Binder designs against small ribosomal subunit protein bS20

The target was small ribosomal subunit protein bS20 from an Opitutae bacterium.

Target sequence: MANSKSALKNARKTRARTLRNRHVKSRLKTLERQFQTCLEGKDEEAARKASAIFISALDRAAKSSIIHENKAARKKSACAKKLAAGAKTPSKSSQDKAPEETPEVTEES

Starting minibinder: SLDKRIDNLLDILIDKLDPENIKKAESQLEDIKKEVKKSGDEDAEEYGKGDFIKAAQEIIDEAKKSS

Modelled complex:
Amino acid sequence: MANSKSALKNARKTRARTLRNRHVKSRLKTLERQFQTCLEGKDEEAARKASAIFISALDRAAKSSIIHENKAARKKSACAKKLAAGAKTPSKSSQDKAPEETPEVTEES
Amino acid sequence: SLDKRIDNLLDILIDKLDPENIKKAESQLEDIKKEVKKSGDEDAEEYGKGDFIKAAQEIIDEAKKSS
């Protein structure tokens, strides 16, 4: 068995596929973490870019059967919901809120 | 980037490893090693200290002995 050229070729392909699966799973964890970090930093543009990369990787992993389609769909839905909630958070508008009350005094012009 | 180089290397390793593809795989692995050293971030460190580079090198070395 171990001396067969066909068995050695199959073992090599299996090792290479195992490396691919591990690489994809590790990349998914990193992309998810980067997206969460962008959300916590309230950088809407960075969060949108990070989510697009993560969703694309989720789709690819599901197509390759590395993760289940249901898991990919749940994570994509969660990303979209978090982006919508982040877009409504007025991080810069909160800073503008304090000086906003003075413009009403000057609007008589 | 590193992800693209890793995907390219994996495609070669999963496919047929003839002498030409072995040379391509070695070149891709060397590029990955350089990018890991240059990058220095968490993902690059995982690939540099992890089993990935070692296992990929072992696959290439086995194919060289067979070819």

All structures and outcomes here were computed by prediction, and none was measured in an assay.

The first design carried L13V, I14E and D51E in the binder's first and fourth helices. Ile14 had packed against target Ala16 and Arg17, while Leu13 and Asp51 only grazed the target. Relative to the starting parent, predicted affinity was lowered. The binder docked differently, with Glu14 against target Leu8 and salt-bridged to Arg12. A charge may have suited the old nonpolar contact poorly.

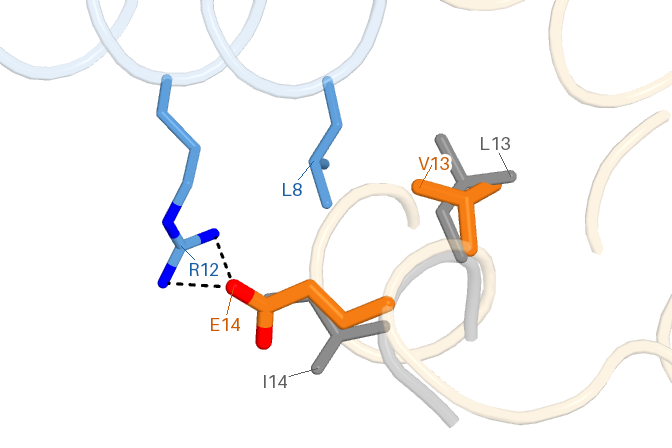
I14E and L13V near target Leu8 and Arg12, with the old binder overlaid on the new pose, old side chains gray, new ones orange and target residues blue. These views use one predicted model apiece and draw its polar contacts as dashes; only those that persist from model to model count as bonds in the text.

Next came D3Y, D7L and S66D. In the first helix, Asp3 had rested on target Arg27 and Asp7 had salt-bridged to it; Ser66, in the fourth, had no steady partner. The substitutions brought a large improvement in predicted binding, and this design became the parent. Tyr3 packed on target His23 and Arg27, with a backbone hydrogen bond to His23. Leu7 also met that histidine, and Asp66 paired with target Arg12. Covering the histidine ring and adding a distant ion pair probably outweighed the lost bridge.

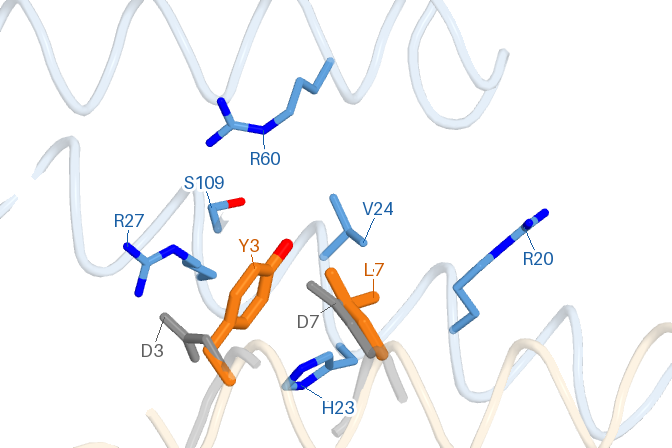
D3Y and D7L beside target Arg20, His23, Val24 and Arg27.

I6T, A56K and D66L altered binder residues that had, respectively, packed on target His23, brushed Leu19 and bridged to Arg12. The modelled interaction was severely undermined. No reliable pose emerged, though less nonpolar cover for the histidine and a missing acid are plausible causes.

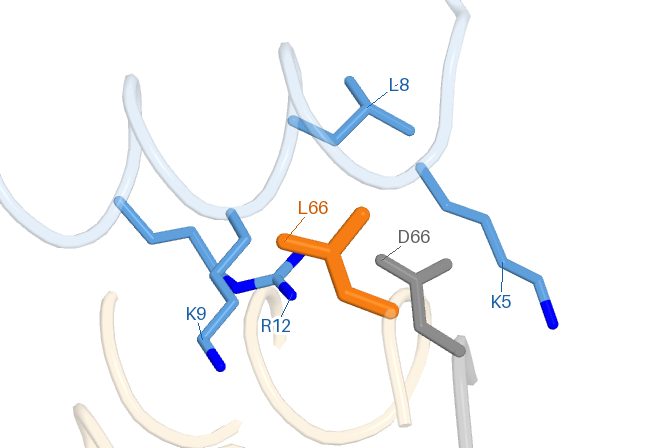
D66L on the parent's pose, near target Lys5, Leu8, Lys9 and Arg12.

D11Q, K16D and F52K replaced residues in the first helix, the following loop and the fourth helix, none with a steady target contact in the parent. Predicted affinity rose, and all three were carried into the new parent. Gln11 hydrogen-bonded to target Arg20, Asp16 bridged to target Lys13, and Lys52 both packed against and hydrogen-bonded to target His23. Binder Leu7 also reached target Arg20. Each substitution found a partner, so the gain could have come from any of them.

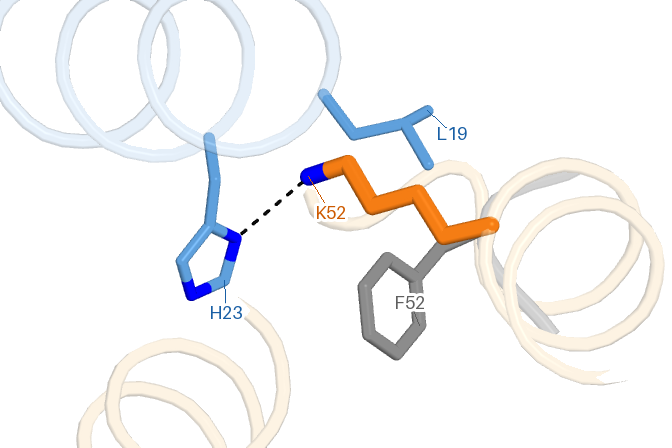
F52K beside target Leu19 and His23.

The following design combined Q11A, L13F and E62K. Gln11 had bonded to target Arg20, Leu13 had skimmed target Ala16, and Glu62, in the fourth helix, had paired with target Arg15. The result was a steep decline in predicted binding. The complex could not be placed with confidence; removing a hydrogen-bonding group and facing an arginine with lysine may both have hurt.

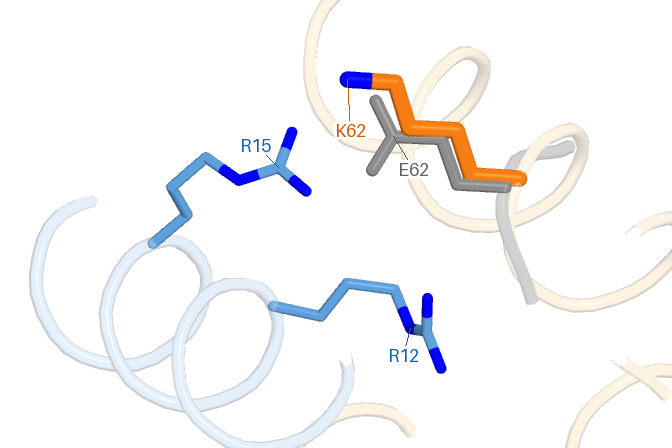
E62K on the parent's pose, with target Arg12 and Arg15.

Y3H, L7E and Q11E ran along the first helix, where the old residues had engaged target Arg20, His23 and Arg27. With these changes the computed interaction was greatly weakened. Binder His3 kept its packing and Glu11 bridged to target Arg20, but Glu7 made only glancing contact with target His23 and Val24. The new ion pair apparently could not replace the leucine's packing.

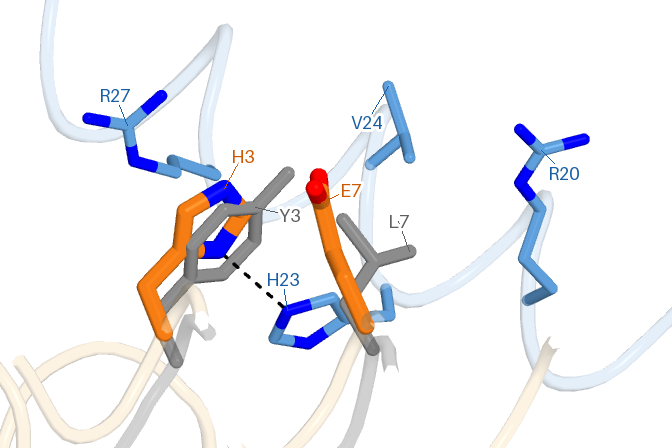
Y3H and L7E with target Arg20, His23, Val24 and Arg27.

Another design took I6V, D16E and A55K. Ile6 had lain against target His23, Asp16 had paired with target Lys13, and Ala55, in the fourth helix, had packed on target Leu19. Predicted affinity fell far below the parent's. There was no dependable pose, but a long, charged lysine seems a poor fit for alanine's close nonpolar contact.

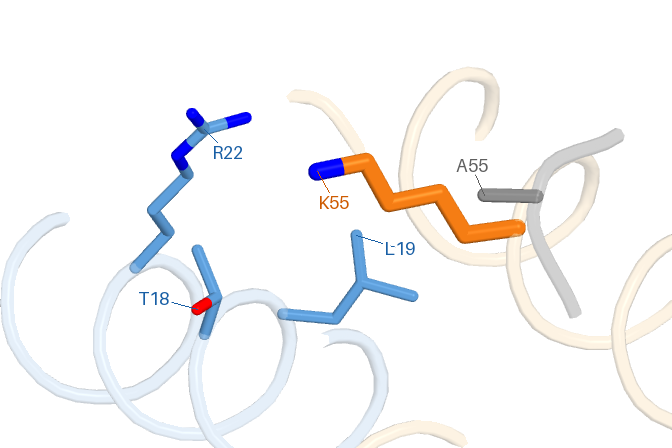
A55K on the parent's pose, near target Thr18, Leu19 and Arg22.

Y3D, L7S and E46N changed the pair covering target Arg20, His23 and Arg27, along with a third-helix residue hydrogen-bonded to target Thr30. A large drop in predicted binding followed. Asp3 bridged to target Arg27 and Ser7 bonded to target His23, but Asn46 had no steady partner and binder Tyr47 left the histidine. Small polar side chains seemed to be poor replacements for broad packing here.

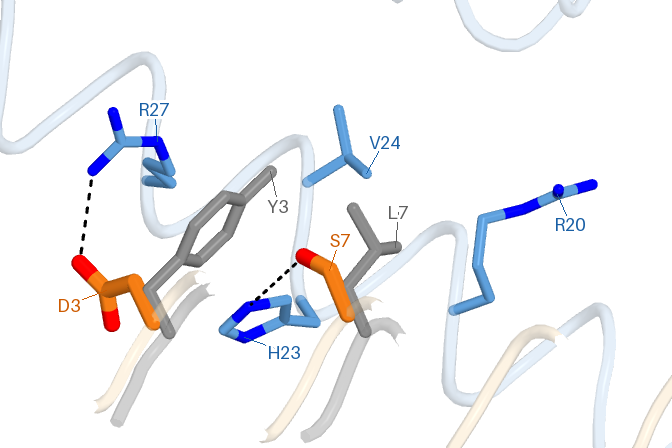
Y3D and L7S beside target Arg20, His23, Val24 and Arg27.

Before D15N, E46G and A63E, loop residue Asp15 had grazed target Lys13, Glu46 had bonded to target Thr30, and fourth-helix Ala63 had packed on target Arg12. The substitutions badly undermined the modelled interaction. Asn15 gained a backbone hydrogen bond to target Lys13, but the pose shifted: Gly46 and Glu63 hardly met the target, and binder Leu7 and Tyr47 lost target His23. Glycine may have loosened its helix, or glutamate may have been too large for alanine's place.

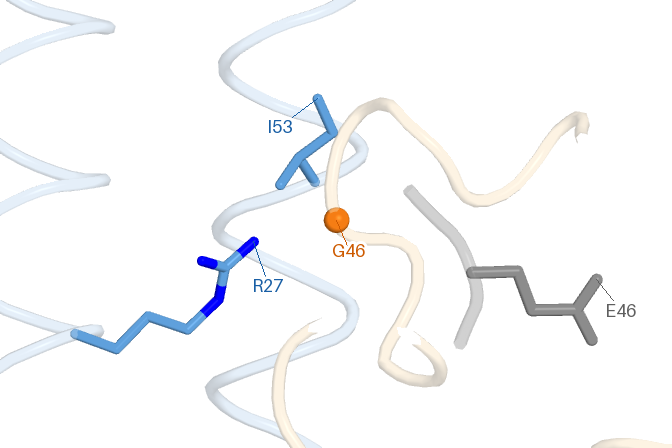
E46G near target Arg27 and Ile53, with the old binder overlaid on the new pose.

L13V, Y47I and A63F were tried together. Leu13 had only brushed target Ala16, whereas third-helix Tyr47 had packed on target His23 and Ala63 on target Arg12. Expected affinity was sharply lowered. No trustworthy pose was obtained, leaving the lost ring at 47 and crowding at 63 as possible reasons.

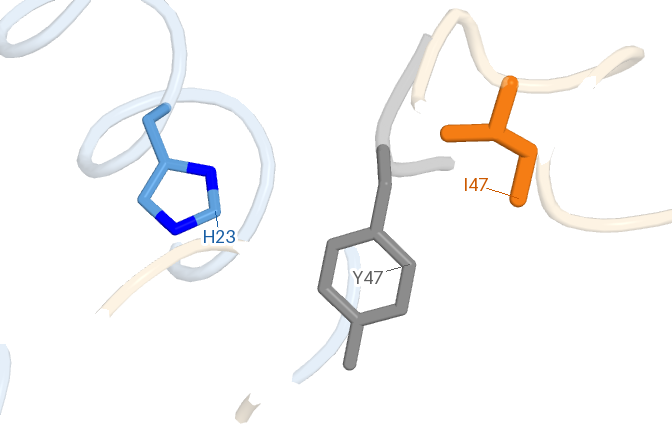
Y47I on the parent's pose, beside target His23.

I6P, E46L and I59Y came next. Ile6 had contacted target His23, Glu46 target Thr30, and fourth-helix Ile59 target Arg12, Arg15 and Ala16. Predicted binding declined heavily, and the docking was uncertain. Proline tends to disrupt helices, leucine cannot make glutamate's hydrogen bond, and tyrosine may have been too bulky.

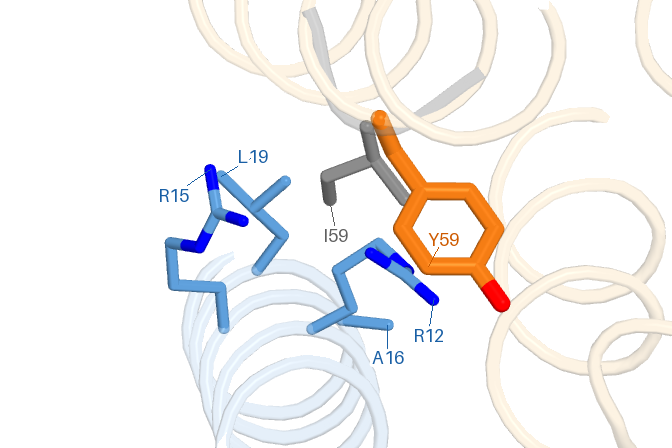
I59Y on the parent's pose, among target Arg12, Arg15, Ala16 and Leu19.

L7I, K52S and E62G affected Leu7's packing on target Arg20 and His23, Lys52's contacts with the same histidine, and Glu62's bridge to target Arg15. The computed interaction was much weakened. The binder slid, putting Ile7 on target Arg15, Thr18 and Leu19 and Ser52 on target Thr18, while Gly62 had no steady contact. Shortening two long side chains may have removed anchors that held the binder in register.

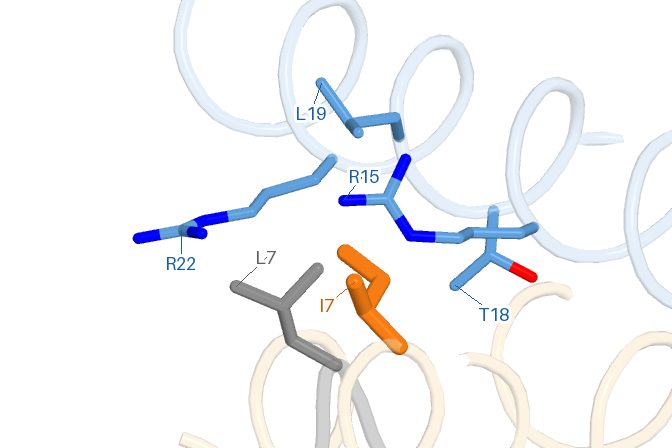
L7I near target Arg15, Thr18, Leu19 and Arg22, with the old binder overlaid on the new pose.

Y3E, L7D and D66E placed acids where Tyr3 and Leu7 had packed around target His23, and lengthened the acid paired with target Arg12. Predicted affinity was far lower than the parent's. No convincing pose was found, which suggested that complementing the target's positive charge was not enough.

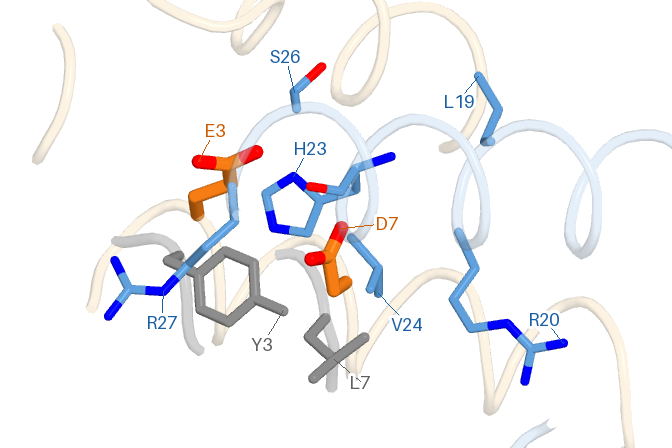
Y3E and L7D on the parent's pose, near target Arg20, His23 and Arg27.

L7K, Q11H and I14V changed three first-helix neighbours of target Arg20; Leu7 had also touched target His23, and Ile14 target Ala16 and Arg17. Predicted binding declined. Lys7 sat near the like charge of target Arg60, His11 had no steady partner, and Val14 no longer reached target Arg17. Repulsion and thinner contact probably both contributed.

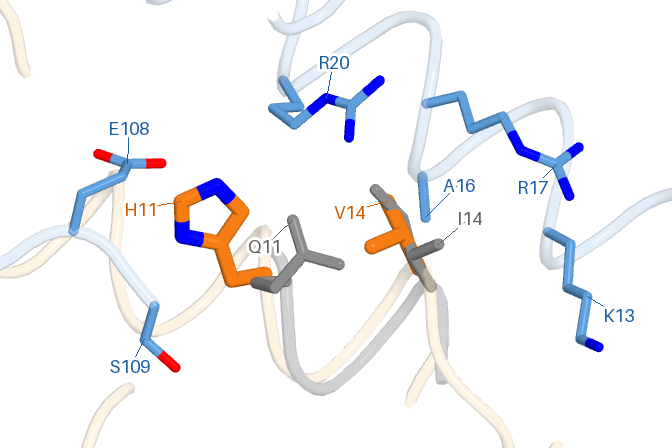
I14V and Q11H with target Lys13, Ala16, Arg17 and Arg20.

Y3D, Y47L and K52A replaced three binder residues that had all packed on target His23. The modelled interaction was strongly undermined. Asp3 hydrogen-bonded to the histidine and bridged to target Arg27, but Leu47 and Ala52 made no steady contact, and binder Leu7 and Gln11 lost their contacts with target Arg20. Uncovering the histidine seemed to loosen the neighbouring interface too.

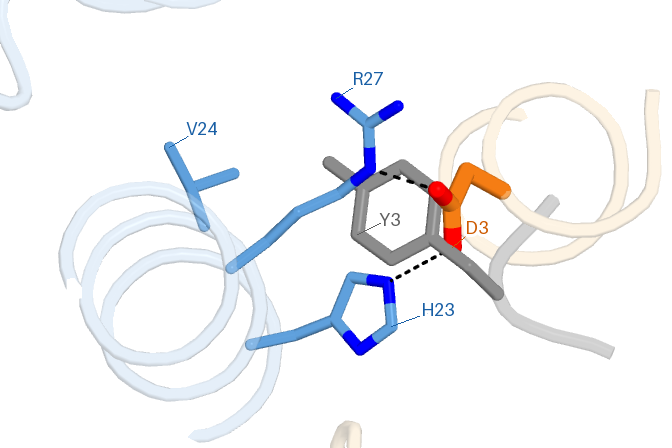
Y3D beside target His23, Val24 and Arg27.

In the design with I14A, I59L and E62Y, the old isoleucines had flanked target Ala16 and packed on nearby arginines, and Glu62 had bridged to target Arg15. Predicted affinity went down. Leu59 kept the same partners and Tyr62 packed on target Leu8 and Arg12, but Ala14 fell short of target Arg20. The salt bridges from binder positions 62 and 66 both disappeared, a loss that the new packing apparently did not repay.

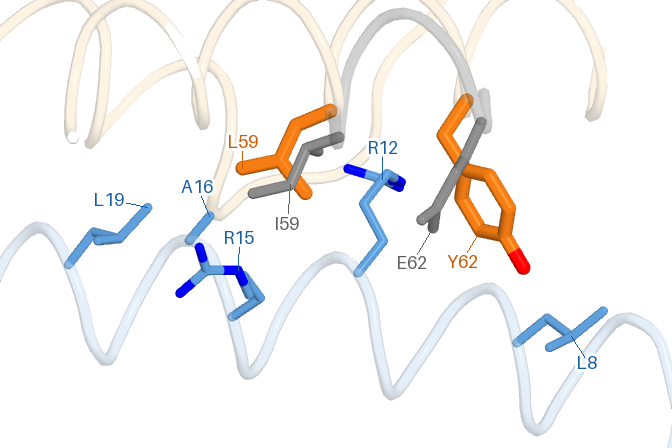
I59L and E62Y with target Leu8, Arg12, Arg15, Ala16 and Leu19.

Y3H, L10Y and A55G altered Tyr3, which had lain on target His23 and Arg27, first-helix Leu10, on target Leu19, Arg20 and His23, and Ala55, on target Leu19. The outcome was a large decline in predicted binding. His3 and Tyr10 kept those partners, while Gly55 scarcely reached the leucine and binder Gln11 lost its bond to target Arg20. These modest contact changes did not fully explain the size of the drop.

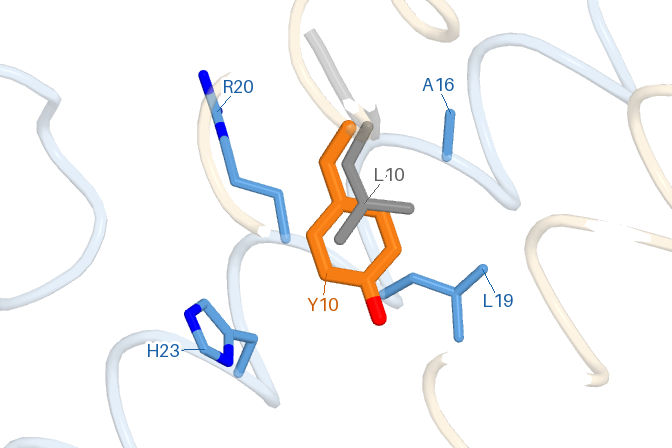
L10Y beside target Ala16, Leu19, Arg20 and His23.

The best design overall carried D3Y, D7L, D11Q, K16D, F52K and S66D. It was predicted to bind far better than the start, with a confidently modelled interface.

Final sequence: SLYKRILNLLQILIDDLDPENIKKAESQLEDIKKEVKKSGDEDAEEYGKGDKIKAAQEIIDEAKKDS

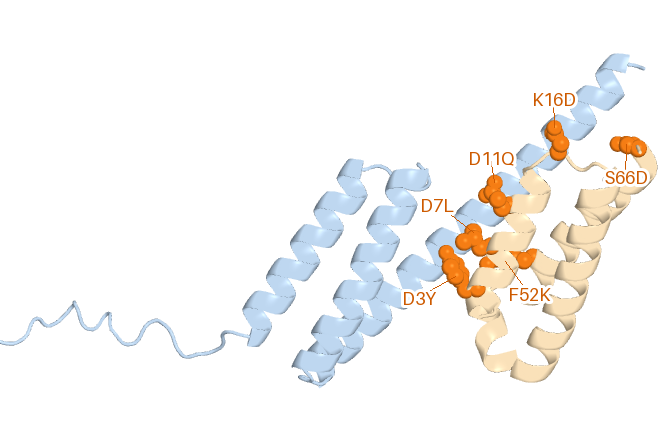
The final complex, with the target pale blue, the binder pale orange and side chains that differ from the start as orange spheres.

The predictions favored a binder that surrounds target His23 with rings and long side chains: Tyr3, Ile6, Leu7, Leu10, Tyr47 and Lys52. Further along the target helix, they favored aliphatic Ile14 and Ile59 around Ala16 and the adjacent arginines, with small Ala55 and Ala63 against target Leu19 and Arg12. Polar groups served best around this core, with binder Asp16, Glu62 and Asp66 paired to target Lys13, Arg15 and Arg12, and binder Gln11 and Glu46 hydrogen-bonded to target Arg20 and Thr30.

The predictions argued against charged or small polar residues at binder positions 3 and 7, bulk at 55 and 63, loss of the acids at 62 and 66, and glycine or proline in the contacting helices. Every design changed three residues at once, so these preferences are inferred from combinations and none was isolated.